# Side-chain changes in a minibinder against an Inovirus Gp2 family protein

A helical cysteine, flanked by leucines and polar side chains, marks the site examined here on an Inovirus Gp2 family protein from Enterobacterales. A 71-residue minibinder meets this surface mainly through helices 1 and 3. All structures and outcomes are computed predictions, not measurements.

Target sequence: MVVDQRHEPFNEKYLQRIEGVLCNALQDHPQTTVIRVDLHLPEAGDVGDSIVSDADLSPGLMSRFIDSLKAQIVAYRQRKAREGKRCHRSSVRYVWVLEQPELGGKKHYHMALFVNTDTFNALGSYGEQGKGLASLVQNAWLSAMNKRDWPEYLTLVHFVDNPLAFLELNKPDFMGKLDALTFRLSYMAKHRTKRYSSAERSFGCSQY

Starting binder: MSPFRIFLMLAVEQYDRIMELRARGEVRTEEDFEREVAAAKRRMARAFEERRLEFTDKLRALLDRILGRAR

Backbone model:
């Protein structure tokens, strides 16, 4: 993949896994929407202490997020069907890394999500009253932490600048868009700010 | 350049070739299409062998998806 050399050295296994996810996503959907989103954890300074202590940060957090997002998409498609609207099926593929910034920084997840462009071609509205893809991601994160009824937590989901990329296999700009995307995704594979330990995973991805 | 990026570049070139042949009227029937797809697959296999790259079942499946869009 084309990489952003400013972030060398890279974890080569992570780069290979990212390419594997891209291959699988394009097999699922020849037109693929890629969402870059950062997922933050609650801290005492962000909300009241009782709210922080009640958040479910136990092992399996990222699996709970993905499972909730898939369920959110099922519910979204059911709502569209009840409105008489066509809504294409979508798989959910993903790559995430856990970043541990230098002293004074909070750990957080960088995530890339891969969905069908025919289902989602925009973030839509987000926040408490949101009804689009962005809202589904926000609700999935809150659900994973057992904070679904706490709209203060919605700001823990941060959609980065230019959060969407579109890969369309039969379009003349496909290779250019692929290279631009892999350049941006290579940041996730940098060794800098990774804490490799047996107690906490620094990387995860959808398989098969 | 990674094996996956090489695959995509070559696969898009095969797709574009088939679309050009269709536009010129040289691919009209299902038999014409299947012949051109088979030729494209042979070209991909040769290109991967020359580069000493593994042409996995996963990449072959993706190639079928890409070339099928030229139907």
């Amino acid at each position: 993949m084309v990489v952003d050399q400013r972030h060398e050295p890279f974890n080569e296994k992570y780069l290979q896994r990212i390419e594997g996810v891209l291959c699988n996503a394009l097999q699922d959907h020849p037109q693929t929407t890629v969402i870059r989103v950062d997922l933050h954890l609650p801290e005492a300074g962000d909300v009241g202490d009782s709210i922080v202590s009640d958040a479910d940060l136990s092992p399996g957090l990222m699996s709970r997020f993905i499972d909730s997002l898939k369920a959110q998409i099922v519910a979204y498609r059911q709502r569209k069907a009840r409105e008489g609207k066509r809504c294409h099926r979508s798989s959910v593929r993903y790559v995430w890394v856990l970043e541990q910034p230098e002293l004074g920084g909070k750990k957080h997840y960088h995530m890339a999500l891969f969905v069908n462009t025919d289902t989602f071609n925009a973030l839509g509205s987000y926040g408490e009253q949101g009804k689009g893809l962005a809202s589904l991601v926000q609700n999935a994160w809150l659900s994973a932490m057992n904070k679904r009824d706490w709209p203060e937590y919605l700001t823990l989901v941060h959609f980065v600048d230019n959060p969407l990329a579109f890969l369309e296999l039969n379009k003349p700009d496909f290779m250019g868009k692929l290279d631009a995307l892999t350049f941006r995704l290579s940041y996730m594979a940098k060794h800098r700010t990774k804490r490799y330990s047996s107690a906490e995973r620094s990387f995860g991805c959808s398989q098969y | 350049m990674s094996p996956f990026r090489i695959f995509l570049m070559l696969a898009v070139e095969q797709y574009d070739r088939i679309m050009e042949l269709r536009a010129r009227g040289e691919v009209r029937t299902e038999e014409d299409f299947e012949r051109e797809v088979a030729a494209a697959k042979r070209r991909m296999a040769r290109a991967f062998e020359e580069r000493r790259l593994e042409f996995t079942d996963k990449l072959r499946a993706l190639l079928d998806r890409i070339l099928g869009r030229a139907r």

Each mutant is built on the running best, initially the starting binder, and compared with it. Changes are carried forward only where stated.

## F4->W

Binder F4, in helix 1, rests against target E19, L22 and C23. With tryptophan here, predicted target engagement is greatly reduced. No reliable bound arrangement emerges, which suggests that the indole is too large for the space phenylalanine occupies.

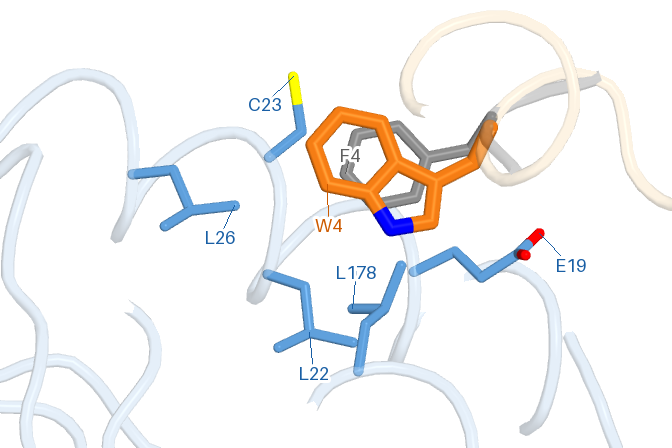
F4->W overlaid on the earlier pose near target E19, L22 and C23, with the old side chain gray, the new one orange and target residues blue. Here and below, any dashes link polar atoms that lie close in one sampled model; the description keeps to bonds found in a majority of the models.

## R69->N

Binder R69, in helix 3, lies against target P30 and hydrogen-bonds to N170. Under the change to asparagine, predicted affinity hardly moves. N69 only grazes target P30 and L169, so the arginine's hydrogen bond seems to bring little net benefit.

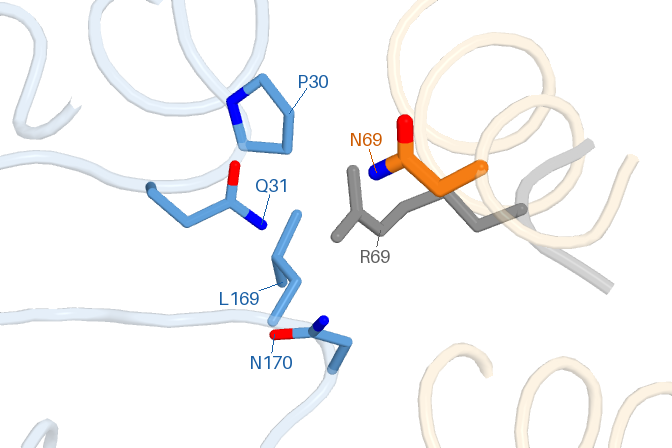
R69->N beside target P30, L169 and N170.

## V12->L/K58->Q

Binder V12, in helix 1, scarcely reaches target L169 and F174, while K58, in helix 3, contacts target C23 and hydrogen-bonds to N24. Given both changes, the binder is expected to bind far better, and this mutant becomes the running best.

L12 settles against target F174 and M175, and binder M9 now meets M175 too. Q58 keeps the lysine's contacts and adds a hydrogen bond to the target G20 backbone. Fuller hydrophobic packing or the added bond could be responsible; this mutant alone cannot separate them.

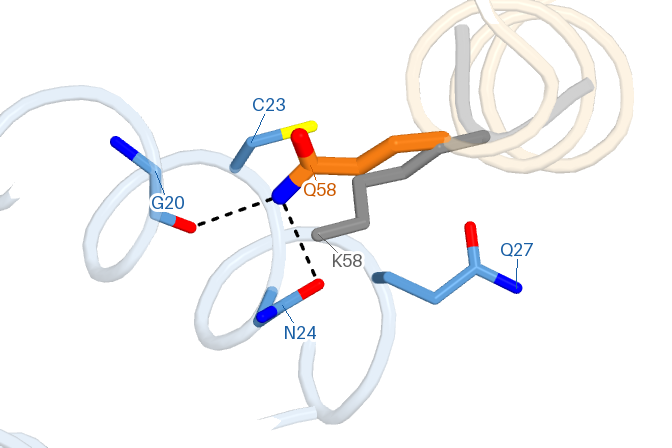
K58->Q beside target G20, C23, N24 and Q27.

## L62->F

Binder L62, in helix 3, sits against target C23, L26 and Q27. Phenylalanine is modeled here, and it appears to impair binding. The ring keeps these partners and reaches target L169, but binder M9, Q58 and R65 lose their respective contacts with M175, G20 and P30. The extra bulk probably shifts the binder on the site.

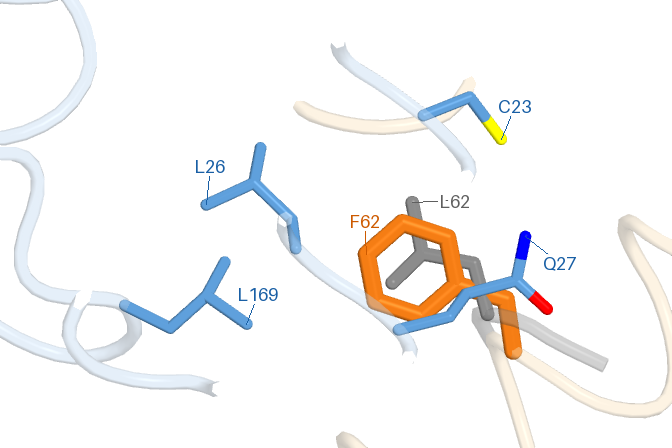
L62->F among target C23, L26, Q27 and L169.

## A61->F

Binder A61, in helix 3, only brushes target Q27. Phenylalanine reduces predicted engagement relative to the running best. The ring makes no more of that contact, although the binder Q58 backbone gains a hydrogen bond to Q27. These contacts do not explain the decline.

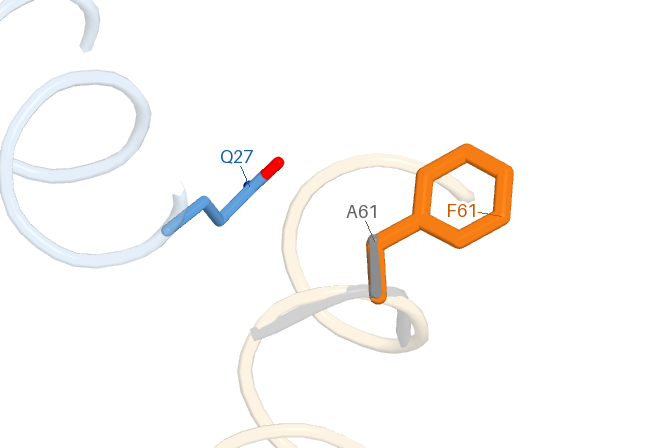
A61->F beside target Q27.

## Q58->K

Binder Q58 touches target C23 and hydrogen-bonds to N24 and the G20 backbone. On reversion to lysine, predicted affinity stays about level. K58 only skims target C23, N24 and Q207, so the glutamine's bonds seem dispensable. Because this mutant differs from the start only by V12->L, the leucine appears to account for most of the earlier gain.

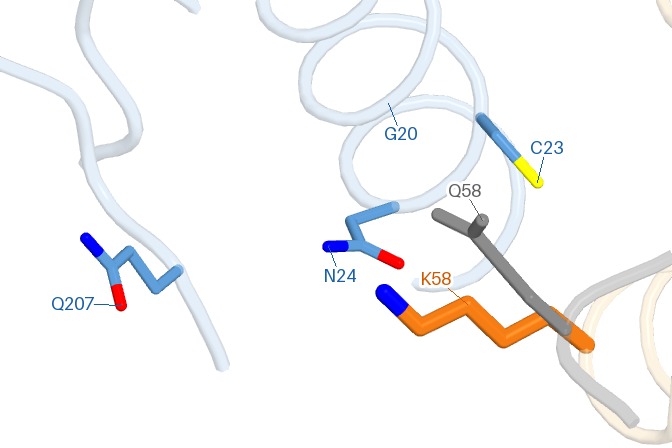
Q58->K near target G20, C23, N24 and Q207.

## I66->Y/R69->E

In helix 3, binder I66 contacts target L169, while R69 lies along target P30 and N170, hydrogen-bonding to the latter. With both changes, the binder is predicted to bind far worse.

Y66 stays on L169 and hydrogen-bonds to its backbone, E69 retains only P30, and binder L12 loses target F174 and M175. That lost hydrophobic packing may explain the result, but neither change can be singled out.

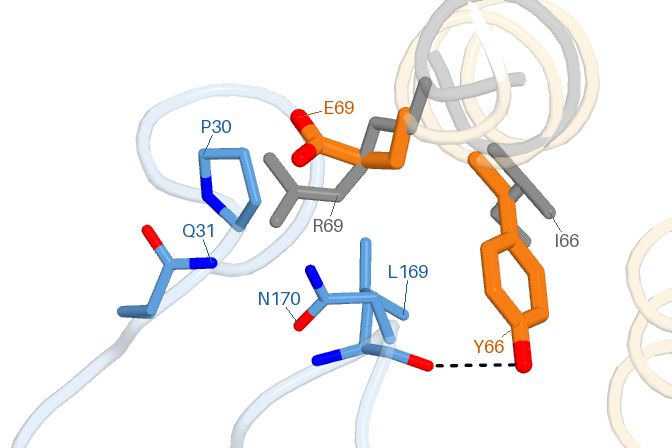
I66->Y/R69->E beside target P30, L169 and N170.

## L62->K

Binder L62 covers target C23, L26 and Q27. Modeling lysine in its place appears to impair binding severely. The binder cannot be placed with confidence, plausibly because burying a charge on this largely nonpolar patch is costly.

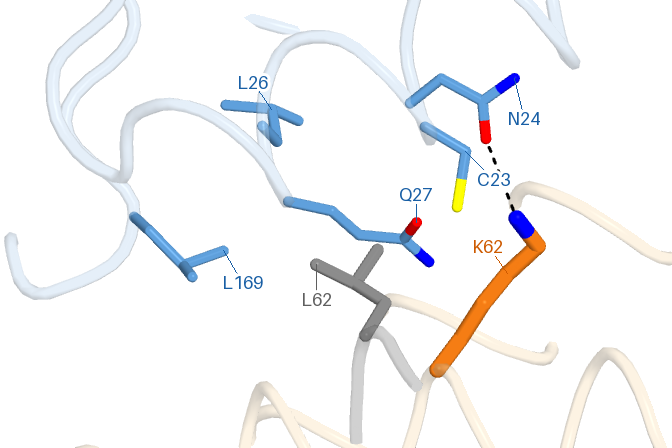
L62->K near target C23, L26 and Q27.

## Q58->I

Binder Q58 meets target G20, C23 and N24. With isoleucine, computed engagement falls far below that of the running best, and no dependable complex forms. Since glutamine and lysine both serve, the position may need a flexible side chain with a polar tip, which the β-branched isoleucine lacks.

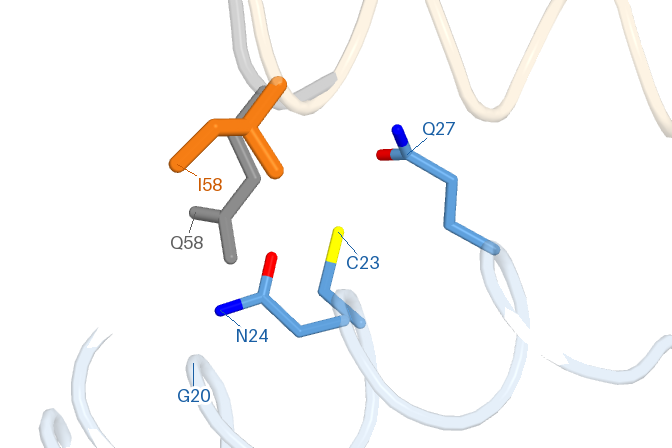
Q58->I near target G20, C23 and N24.

## L59->I/L62->K

Binder L59, in helix 3, lightly touches target C23, and L62 rests on C23, L26 and Q27. Under the paired changes, predicted affinity drops steeply, and the binder's placement becomes uncertain. L62->K does the same by itself, so the effect of L59->I cannot be read.

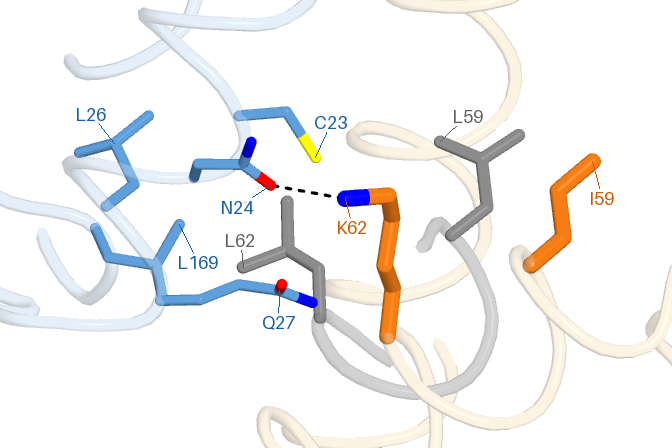
L59->I/L62->K near target C23, L26 and Q27.

## R69->S

Binder R69 contacts the target loop residues P30 and N170. Given serine instead, the binder is expected to bind much as before. S69 makes no persistent contact with the target, again suggesting that arginine contributes little here.

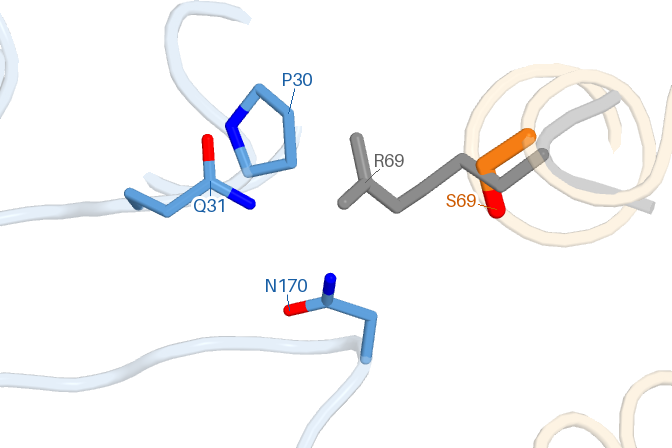
R69->S near target P30, Q31 and N170.

## F4->G/R5->V

Binder F4 lies on target E19, L22 and C23; its neighbor R5 leans on target M175 and forms a salt bridge with D179. The modeled pair appears to weaken binding drastically, leaving no well-defined complex. Loss of the ring, loss of the salt bridge and glycine's low helix propensity could each contribute.

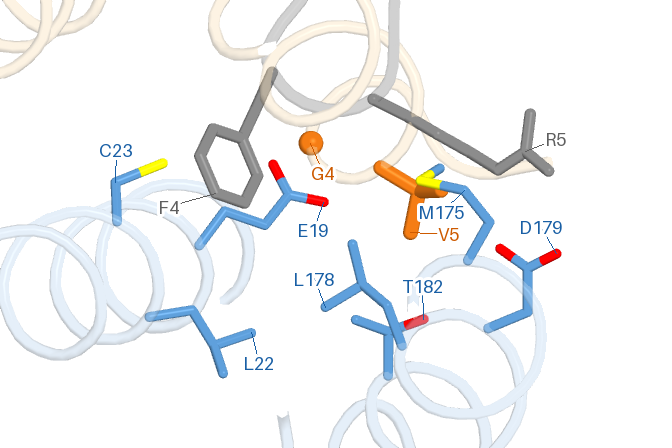
F4->G/R5->V near target E19, L22, C23, M175 and D179.

## F4->I

The ring of binder F4 spans target E19, L22 and C23. Isoleucine lowers predicted engagement. I4 reaches only E19, and binder L8 and M9 both lose target M175. Taken with the tryptophan result, this suggests a space closely matched to a phenyl ring.

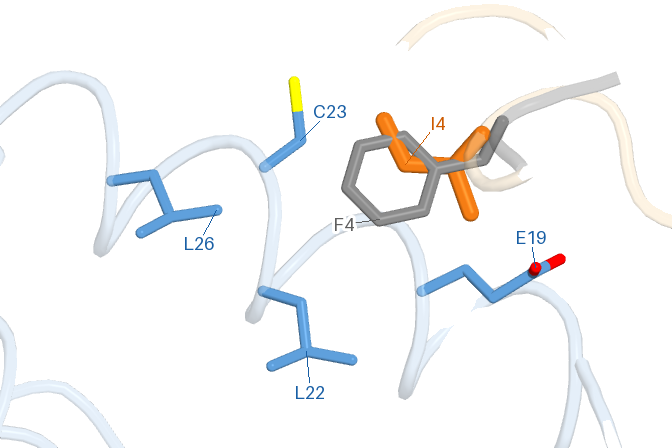
F4->I beside target E19, L22, C23 and L26.

## L12->P

Binder L12 nestles against target F174 and M175. Under the change to proline, predicted affinity falls sharply, and no credible binding arrangement remains. Proline lacks the backbone amide hydrogen that a helix relies on, so it probably distorts helix 1 as well as removing the leucine's packing.

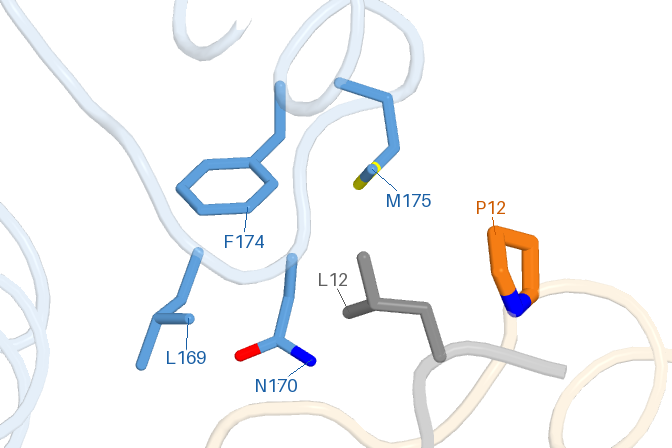
L12->P overlaid on the earlier pose near target L169, F174 and M175.

## L59->F

Binder L59 makes only glancing contact with target C23. Given phenylalanine, the binder is predicted to bind better, and the change joins the running best. F59 now presses against C23, so the larger side chain likely fills a gap that leucine leaves open.

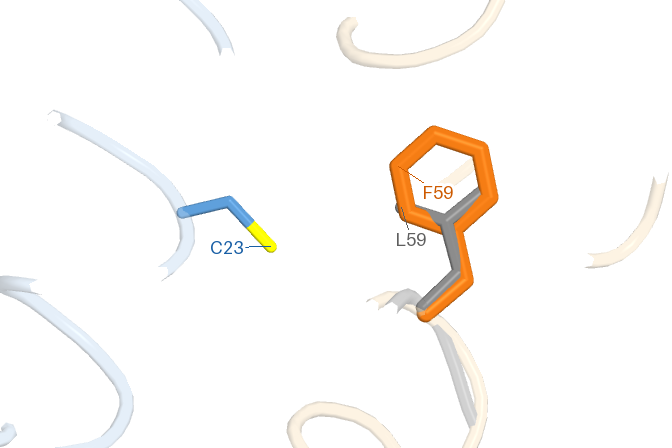
L59->F beside target C23.

## R69->M

Binder R69 rests against target P30 and N170. Methionine is modeled here and appears to enhance binding, so it is carried forward. M69 keeps both partners and adds target L169, while binder L12 gains L169 and binder R65 gains packing against Q27. A long nonpolar side chain probably covers these loops in a way that the short, polar asparagine and serine cannot.

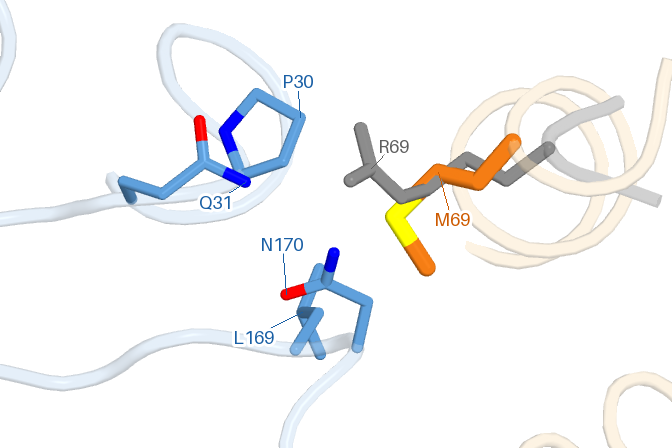
R69->M beside target P30, L169 and N170.

## L12->F/A61->I

Binder L12 now contacts target L169, F174 and M175, and A61 sits against target Q27. With both enlarged, predicted engagement is greatly reduced.

F12 keeps F174 and M175 but loses L169, and I61 stays on Q27. Binder M9 and Y15 lose target M175 and N170, respectively. Binder R65 trades packing on Q27 for L169, and the Q58 backbone gains a hydrogen bond to Q27. Crowding may displace both helices, though neither change is tested alone.

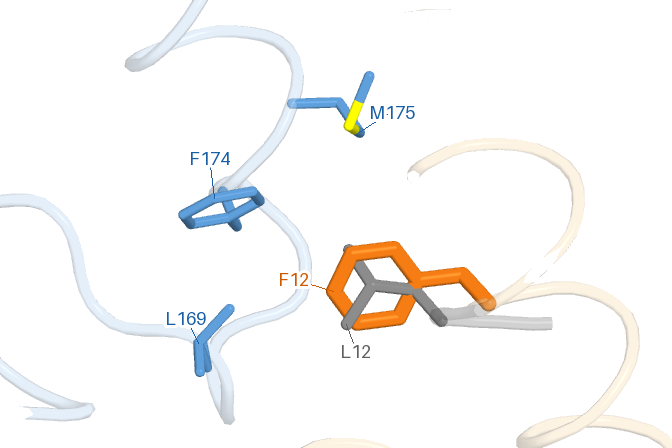
L12->F beside target L169, F174 and M175.

## V12->L/K58->Q/L59->F/R69->M

The best design overall combines these changes. It is predicted to bind far better than the start, and its interface is modeled with confidence.

Final binder: MSPFRIFLMLALEQYDRIMELRARGEVRTEEDFEREVAAAKRRMARAFEERRLEFTDQFRALLDRILGMAR

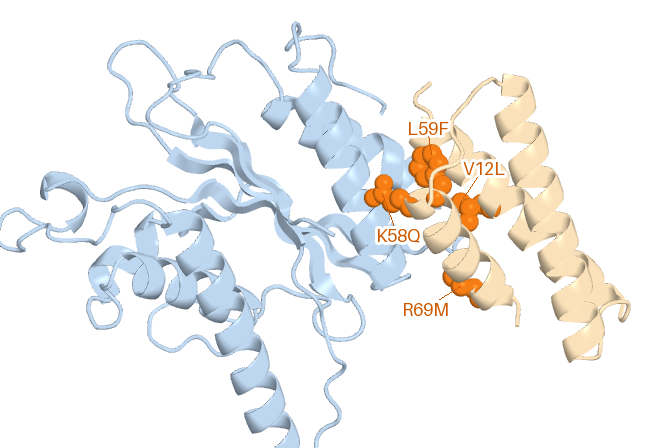
The final complex, with the target pale blue, the binder pale orange and the side chains that differ from the start as orange spheres.

The predictions favor closely fitted hydrophobic side chains on both target helices. Around target C23, these are phenylalanine at binder positions 4 and 59 and leucine at 62. Against target F174 and M175, leucine is preferred at position 12, alongside binder L8 and M9. The salt bridge from binder R5 to target D179 persists, although its value is not isolated.

Toward the edges, the predictions favor methionine at binder position 69 over target P30, L169 and N170, glutamine or lysine at 58, and a small alanine at 61. They disfavor tryptophan or isoleucine at 4, proline at 12, isoleucine at 58, a large ring at 61 or 62, and lysine at 62. Added bulk seems to help only where it fills a gap without dislodging contacts elsewhere.